A single arginine stands out on a surface otherwise made largely of small and nonpolar residues. That surface belongs to the target, a putative PIN-family toxin component of a toxin-antitoxin system from Tepidimonas taiwanensis, and a 73-residue minibinder was modelled against it. All structures and binding outcomes here were computed, and none was measured.

Target sequence: MTAGSTAAPRVVFDTNVVLSALLFRAGRLAPLRLAWQTGRIIPVVCRQTVQEVSRVLAYPKFRLTAPEIGVVLAEWLPHAQAHPLPAGANDAQRKGLVCRDPHDQIFLELAFDAHADALVTGDDDLLTLAPAAQAMGCFAILTPAQMIGTMPRRSG

Starting binder: SPLTLAEMRREHLEFAREFGIEPRALAKAIIRLNPGPDDTYEGRRARELAERFRARGNSRAEINQFAIDMMFV

In silico complex, binder last:
């Protein structure tokens, strides 16, 4: 084994990042979707985070039928690693990784319990925790642009 | 009549065992059917199982939600 890891990084994405990567095909986040579809990164999911994405995809503003939601989810879930997370898991919180928005704590708990390499988010309430997570040796907390910047270029 | 979720789970686990497919991989293969045919071994078996569920009267939406649930079993 070299000094660096050769395994694809395991990454928790917040809900908005997943939705943006799936719904805006030519958007700034398309490189993340292409990366997980080609095995260069591995999305880590739990039931709660999958349910959140599914629920938001059903919002009337997206005008998606149930079959269309199934097609969108097929771009993501078969590439993901399922990590069952018990309801009420709070190990990250006990270690002091606490998001100001309680709705977003689940991403920290999932990344912590799964031993993910990174949590990717645009949410400042999560990003402000990046130094603490680094100091604990847990996972990186990165913006989508930062995550894209860590990926190797395909051309030589 | 449509199968219950418990019955679909039992069928899924037995089918996975019968064909030597990891139950979560079979679940992912069912999800992959949404964009269209999947010519892998897992995809062909997933289509067969999904067709059994549809023949019993389970809707596409029920089968998709069931497959998502099976990713975590």
């Amino acid at each position: 084994m070299t000094a660096g890891s050769t395994a694809a990084p395991r990454v928790v994405f917040d809900t908005n990042v997943v939705l943006s990567a799936l719904l805006f095909r030519a958007g700034r986040l398309a490189p993340l979707r292409l990366a997980w579809q080609t095995g260069r990164i591995i999305p880590v999911v739990c039931r709660q985070t999958v349910q959140e994405v599914s629920r938001v995809l059903a919002y009337p503003k997206f005008r998606l039928t149930a079959p269309e939601i199934g097609v969108v989810l097929a771009e993501w879930l078969p590439h993901a690693q399922a990590h069952p997370l018990p309801a009420g898991a709070n190990d990250a919180q006990r270690k002091g990784l606490v998001c100001r928005d309680p709705h977003d704590q689940i991403f920290l708990e999932l990344a912590f319990d799964a031993h993910a390499d990174a949590l990717v988010t645009g949410d400042d309430d999560l990003l402000t925790l990046a130094p603490a997570a680094q100091a604990m040796g847990c996972f990186a907390i990165l913006t989508p642009a930062q995550m894209i910047g860590t990926m190797p270029r395909r051309s030589g | 009549s449509p199968l219950t979720l418990a019955e679909m789970r039992r069928e899924h686990l037995e089918f996975a065992r019968e064909f030597g497919i990891e139950p979560r991989a079979l679940a992912k293969a069912i999800i992959r059917l949404n964009p269209g045919p999947d010519d892998t071994y897992e995809g062909r078996r997933a289509r067969e199982l999904a067709e059994r569920f549809r023949a019993r009267g389970n809707s596409r939406a029920e089968i998709n939600q069931f497959a998502i649930d099976m990713m975590f079993v």

The starting design, the first running best, faced the target with helices 2 and 4. The first step combined p.Lys28Arg and p.Asp69Ser. Binder Lys28, in helix 2, had rested on target Pro78 and hydrogen-bonded to the backbone of Ala80, while Asp69, in helix 4, had formed a salt bridge with target Arg47. Predicted affinity fell sharply. No reliable bound arrangement emerged, and the blame could not be divided between the changes.

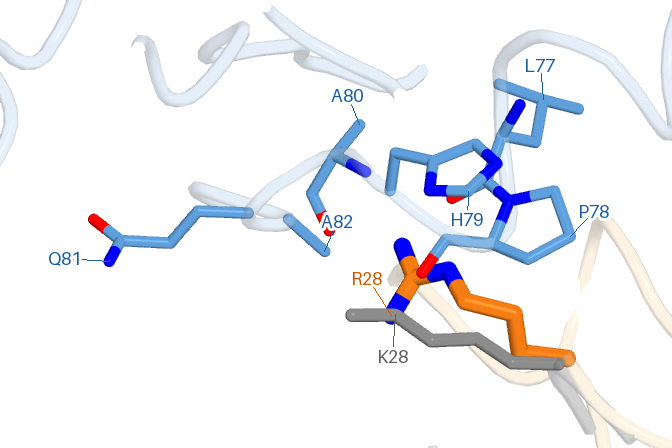
The p.Lys28Arg variant is overlaid on the earlier pose near target Pro78 and Ala80, with the old side chain gray, the new one orange and target residues blue. These views use one predicted model apiece and draw its polar contacts as dashes; only those that persist from model to model count as bonds in the text.

Next came p.Arg10Glu, at a helix 1 position with no lasting target contact. It was predicted to be harmless, but was not kept. The glutamate also stayed clear of the target, which probably explained the tolerance for a reversed charge.

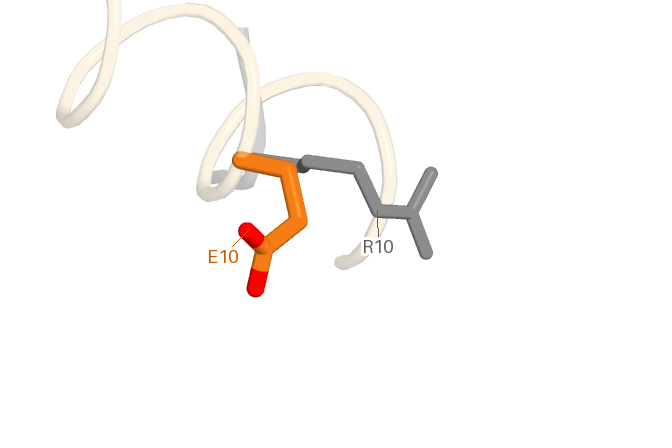
The p.Arg10Glu change is shown with no target residue near enough to draw.

The third step applied p.Asp69Ser alone, replacing the salt-bridge partner of target Arg47. The result was a large predicted loss. Serine only grazed the arginine, and a short, neutral side chain apparently could not substitute for a carboxylate.

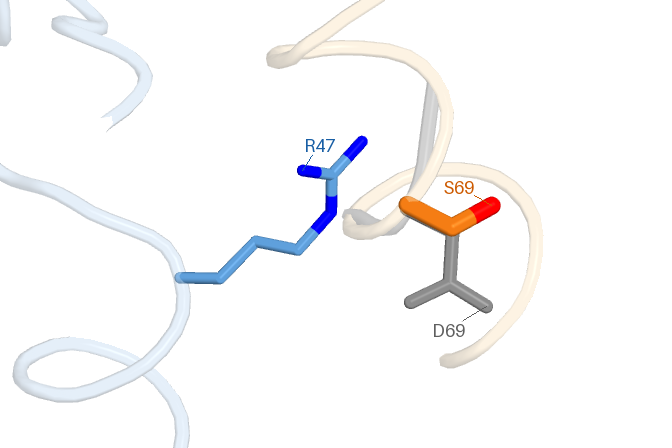
The p.Asp69Ser change is shown beside target Arg47.

With p.Asp69Glu, the same partner of target Arg47 was lengthened by one carbon. Predicted affinity held steady, and aspartate stayed. Glutamate preserved the salt bridge, and binder Phe72 picked up target Pro84. Charge seemed to matter more than exact reach.

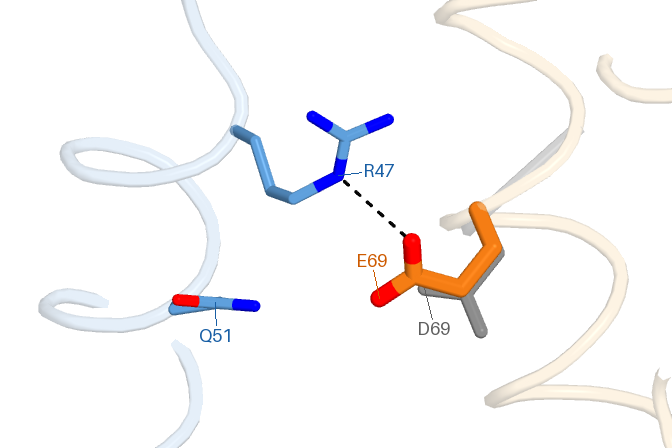
The p.Asp69Glu change is shown with target Arg47 and Gln51.

In helix 4, p.Asn64Phe replaced a residue that only brushed target Gly70. This brought a predicted gain and became the running best. The ring lay against target Gly70 and Leu73; elsewhere, binder Phe72 reached target Pro84 and binder Ile31 left target Leu77. Glycine's lack of a side chain leaves a helix surface open, and the ring plausibly covered that nonpolar space.

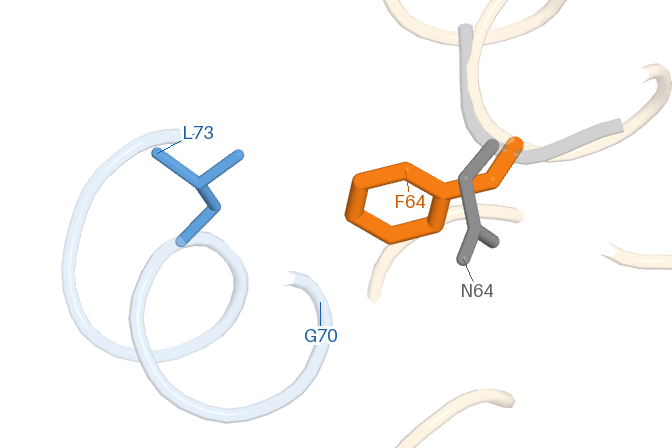
The p.Asn64Phe change is shown with target Gly70 and Leu73.

The sixth step paired p.Arg32Thr with p.Val73Ile. Arg32, in helix 2, had leaned on target Pro78, whereas the terminal Val73 had no stable contact. Predicted affinity was lower. Threonine still met Pro78 and isoleucine remained free, but binder Arg24 lost its hydrogen bond to the target Ala82 backbone, and binder Asn34 left target Gly70. A small shift in docking was possible, though neither change was isolated.

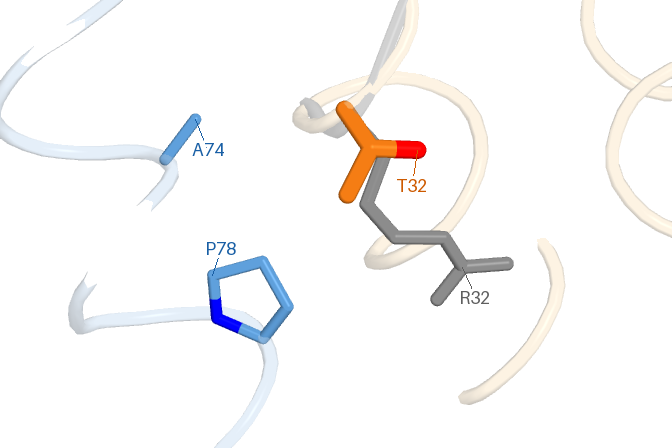
The p.Arg32Thr change is shown with target Ala74 and Pro78.

Then p.Met8Leu accompanied p.Asn34Ala. Met8, in helix 1, had lain away from the interface; Asn34, in helix 2, had touched target Gly70 and hydrogen-bonded to the Pro67 backbone. Together they were predicted to boost binding greatly, and both entered the running best. Leu8 made no steady contact, Ala34 sat against target Gly70 and Val71, and binder Pro35 also reached Val71. A small, helix-favoring alanine may have allowed a fit worth more than the hydrogen bond, although a contribution from Leu8 could not be excluded.

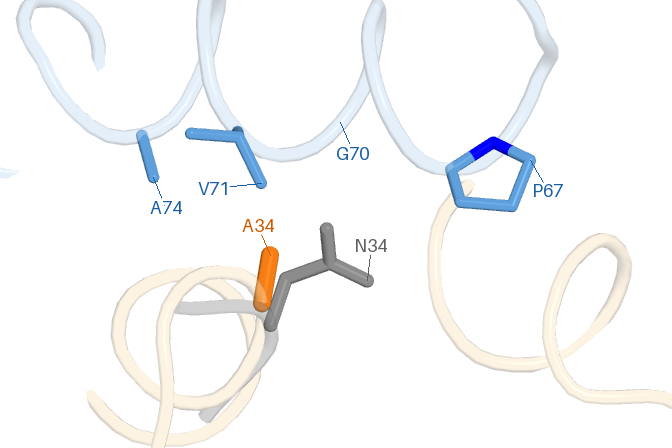
The p.Asn34Ala change is shown with target Pro67, Gly70, Val71 and Ala74.

The eighth step introduced p.Phe64Pro and p.Phe72Leu, both in helix 4. Phe64 had covered target Gly70 and Leu73, and Phe72 had nestled among target Val45, Cys46, Arg47, Val50, Ala82, His83 and Pro84. A large predicted loss followed. Proline made no lasting contact, and leucine retained only Cys46, Arg47 and Val50. Binder Met71 gained target Ala80, but Arg24 lost its backbone bond. Reduced packing at either position, or proline straining the helix, could have been responsible.

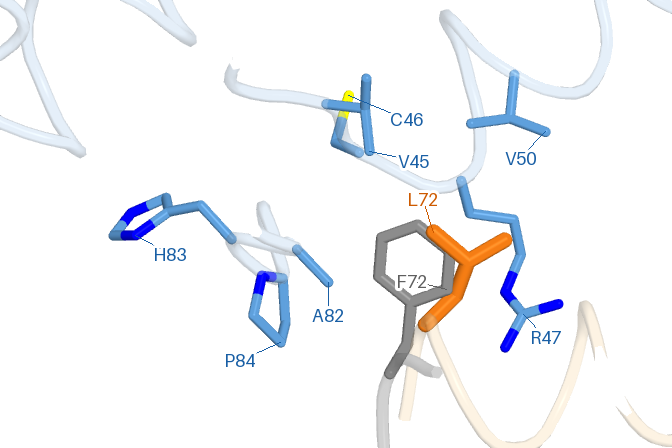
The p.Phe72Leu change is shown in the target pocket around Val45, Arg47, Val50 and Ala82.

The change p.Lys28Phe replaced the lysine that touched target Pro78 and bonded to the Ala80 backbone. It was predicted to be very harmful. The ring met target Leu77 and Pro78 but could not supply that hydrogen bond, and the bonds from binder Arg24 to target Ala82 and between binder Asp69 and the target Arg47 backbone also disappeared. Extra nonpolar contact apparently did not repay these polar losses.

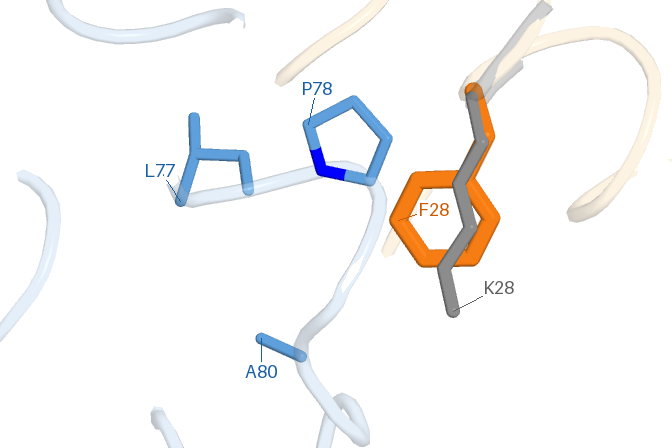
The p.Lys28Phe change is shown with target Leu77, Pro78 and Ala80.

In the tenth step, p.Phe72Tyr added a hydroxyl to the ring held between target Val45, Val50, Ala82 and their neighbors. Predicted affinity decreased steeply. The variant could not be placed with confidence; perhaps the pocket had neither room nor a partner for the hydroxyl.

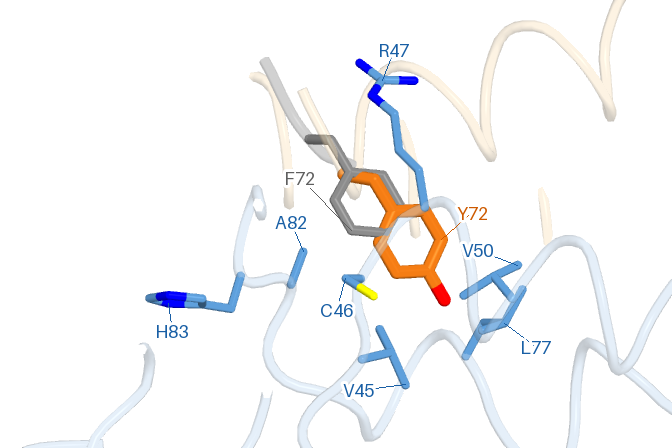
The p.Phe72Tyr variant is overlaid on the earlier pose near target Val45, Arg47, Val50 and Ala82.

The pair p.Phe72Ser and p.Val73Glu altered the same pocket residue and its neighbor, which by then skimmed target Arg47. This was predicted to diminish binding severely. Again no dependable complex was obtained. An emptied pocket was a plausible cause, but the glutamate's share was unknown.

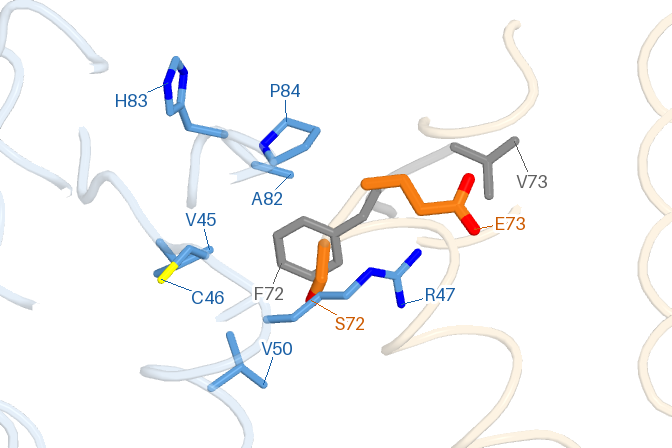
The p.Phe72Ser and p.Val73Glu variant is overlaid on the earlier pose near target Arg47, Val50 and Ala82.

The twelfth step joined p.Arg24Lys to the reversion p.Phe64Asn. Arg24, in helix 2, had bonded to the target Ala82 backbone, and Phe64 had lain on target Gly70 and Leu73. The pair gave a predicted loss. Lysine found no steady partner, asparagine hardly reached Gly70 and Leu73, and binder Phe72 slipped from target His83 and Pro84. This agreed with the ring's earlier benefit, without separating out the lysine's effect.

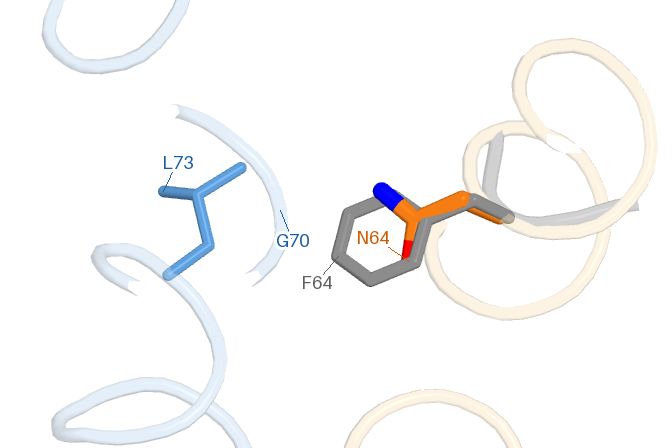
The p.Phe64Asn change is shown with target Gly70 and Leu73.

Two acidic residues without stable target contacts, in a loop and helix 3 respectively, were replaced by p.Asp39Thr and p.Glu42Ala. Predicted affinity was essentially unchanged, and the running best stood. Both new residues likewise stayed off the target, presumably too distant to matter.

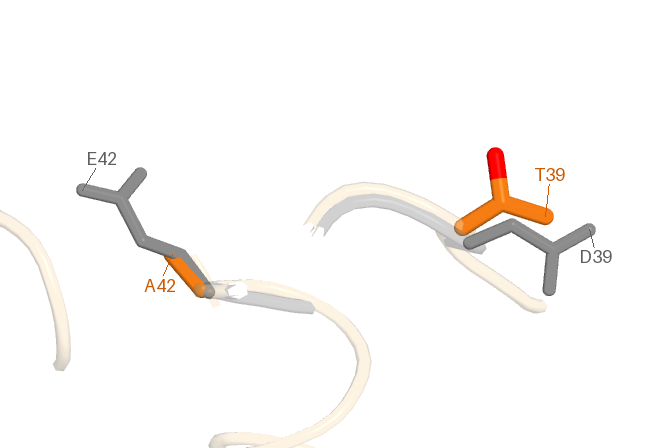
The p.Asp39Thr and p.Glu42Ala changes are shown with no target residue in drawing range.

With p.Phe72Ile, a branched aliphatic side chain replaced the ring that spanned the pocket from target Val45 to Pro84. Predicted affinity was far lower. Isoleucine touched only target Arg47, binder Met71 left target Ala82, and the backbone bonds involving binder Arg24 and Asp69 vanished. The pocket seemed to require phenylalanine's size and flat shape as well as its hydrophobicity.

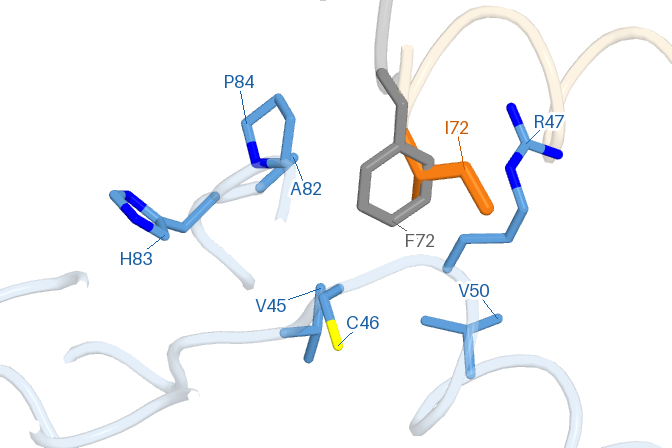
The p.Phe72Ile change is shown with target Val45, Cys46, Arg47, Val50 and Ala82.

The fifteenth step, p.Asp69Leu, replaced the residue holding target Arg47 through a salt bridge and a backbone hydrogen bond. The predicted loss was large. Leucine settled against target Leu77 instead, and binder Phe72 lost target His83. As with serine, the missing negative charge was the likely reason.

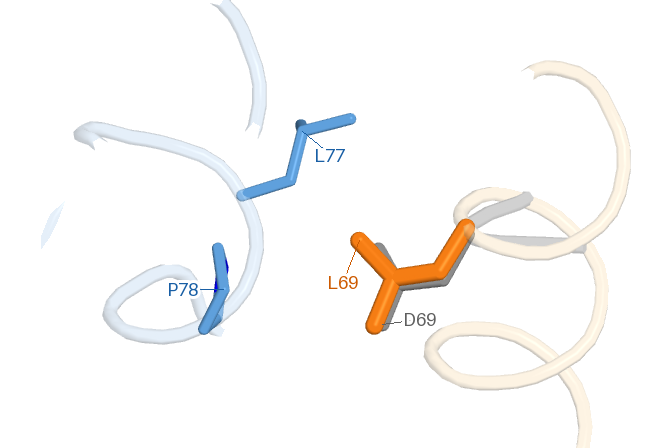
The p.Asp69Leu change is shown near target Leu77 and Pro78, with the old binder overlaid on the new pose.

Then p.Lys28Tyr put a phenol in place of the lysine contacting target Pro78 and the Ala80 backbone. It was predicted to be harmful, though less so than phenylalanine. Tyrosine kept the Ala80 hydrogen bond and lay on target Leu77 and Pro78, but Arg24 lost its bond and Phe72 left target His83 and Pro84. The hydroxyl may have recovered part of lysine's role, while the bulky ring disturbed the fit.

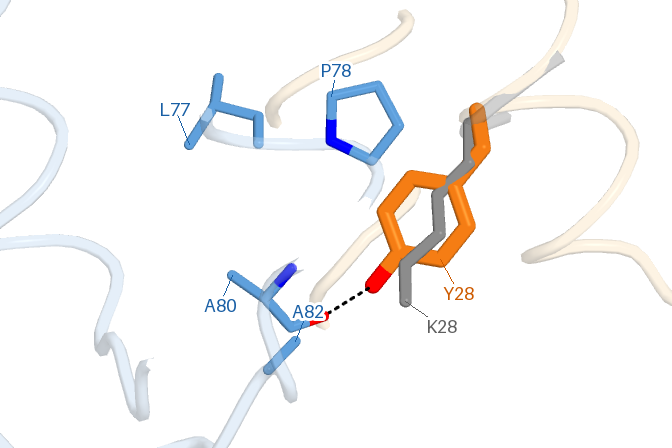
The p.Lys28Tyr change is shown with target Leu77, Pro78, Ala80 and Ala82.

The seventeenth step combined p.Arg24Trp and p.Arg32Trp, at positions that had bonded to target Ala82 and rested on target Pro78, respectively. Predicted affinity decreased drastically. No trustworthy pose was found, so crowding by one or both indoles remained only a conjecture.

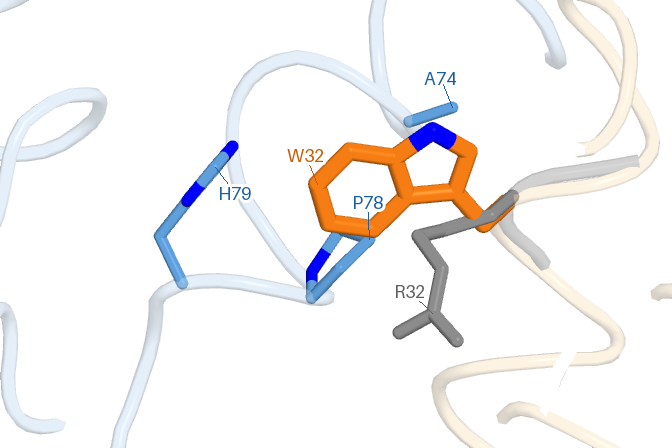
The p.Arg32Trp change is shown with target Ala74, Pro78 and His79.

On its own, p.Arg24His replaced the hydrogen-bond donor to the target Ala82 backbone. It was predicted to be harmless and was not adopted. Histidine had no steady contact, Asp69 lost its backbone bond to target Arg47, and Phe72 left target Pro84. These contacts were apparently dispensable, so their disappearance alone was unlikely to explain the earlier predicted losses.

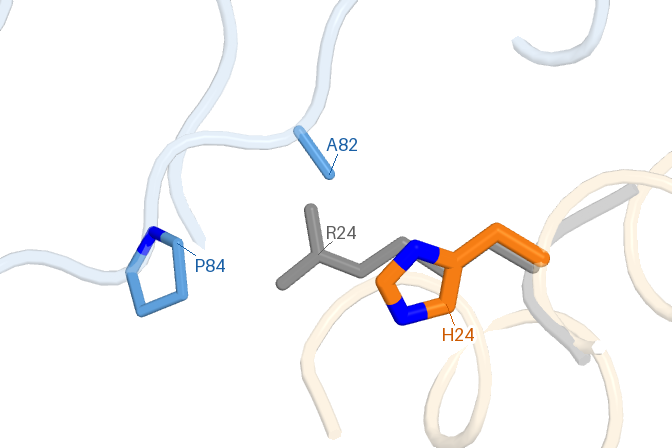
The p.Arg24His change is shown with target Ala82 and Pro84.

The best design overall came from the seventh step and carried p.Met8Leu, p.Asn34Ala and p.Asn64Phe. Its interface was confidently modelled, and its predicted affinity was far higher than at the start.

Final binder: SPLTLAELRREHLEFAREFGIEPRALAKAIIRLAPGPDDTYEGRRARELAERFRARGNSRAEIFQFAIDMMFV

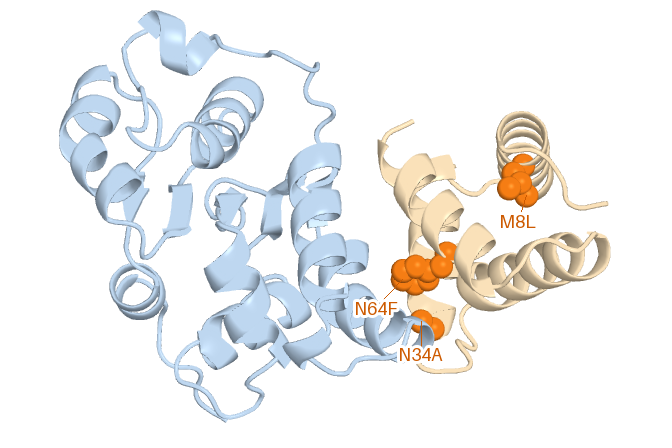
The final complex is shown with the target pale blue, the binder pale orange and the side chains that differ from the start as orange spheres.

Against this target, the predictions favored a binder with phenylalanine at position 72, filling the pocket beside target Val45, Val50 and Ala82, and aspartate or glutamate at 69 to pair with target Arg47. They favored lysine at 28 to reach the target Ala80 backbone, phenylalanine at 64 over target Gly70 and Leu73, and alanine at 34 against target Gly70 and Val71, although that alanine was tested only alongside Leu8. Binder Ile31, Pro35, Ile68 and Met71 supplied further nonpolar packing but were never varied. Position 24 tolerated histidine, and the distant charge changes made little difference. The predictions argued against a neutral residue at 69, aromatic rings at 28, tryptophans at 24 and 32 together, and smaller or hydroxyl-bearing replacements at 72.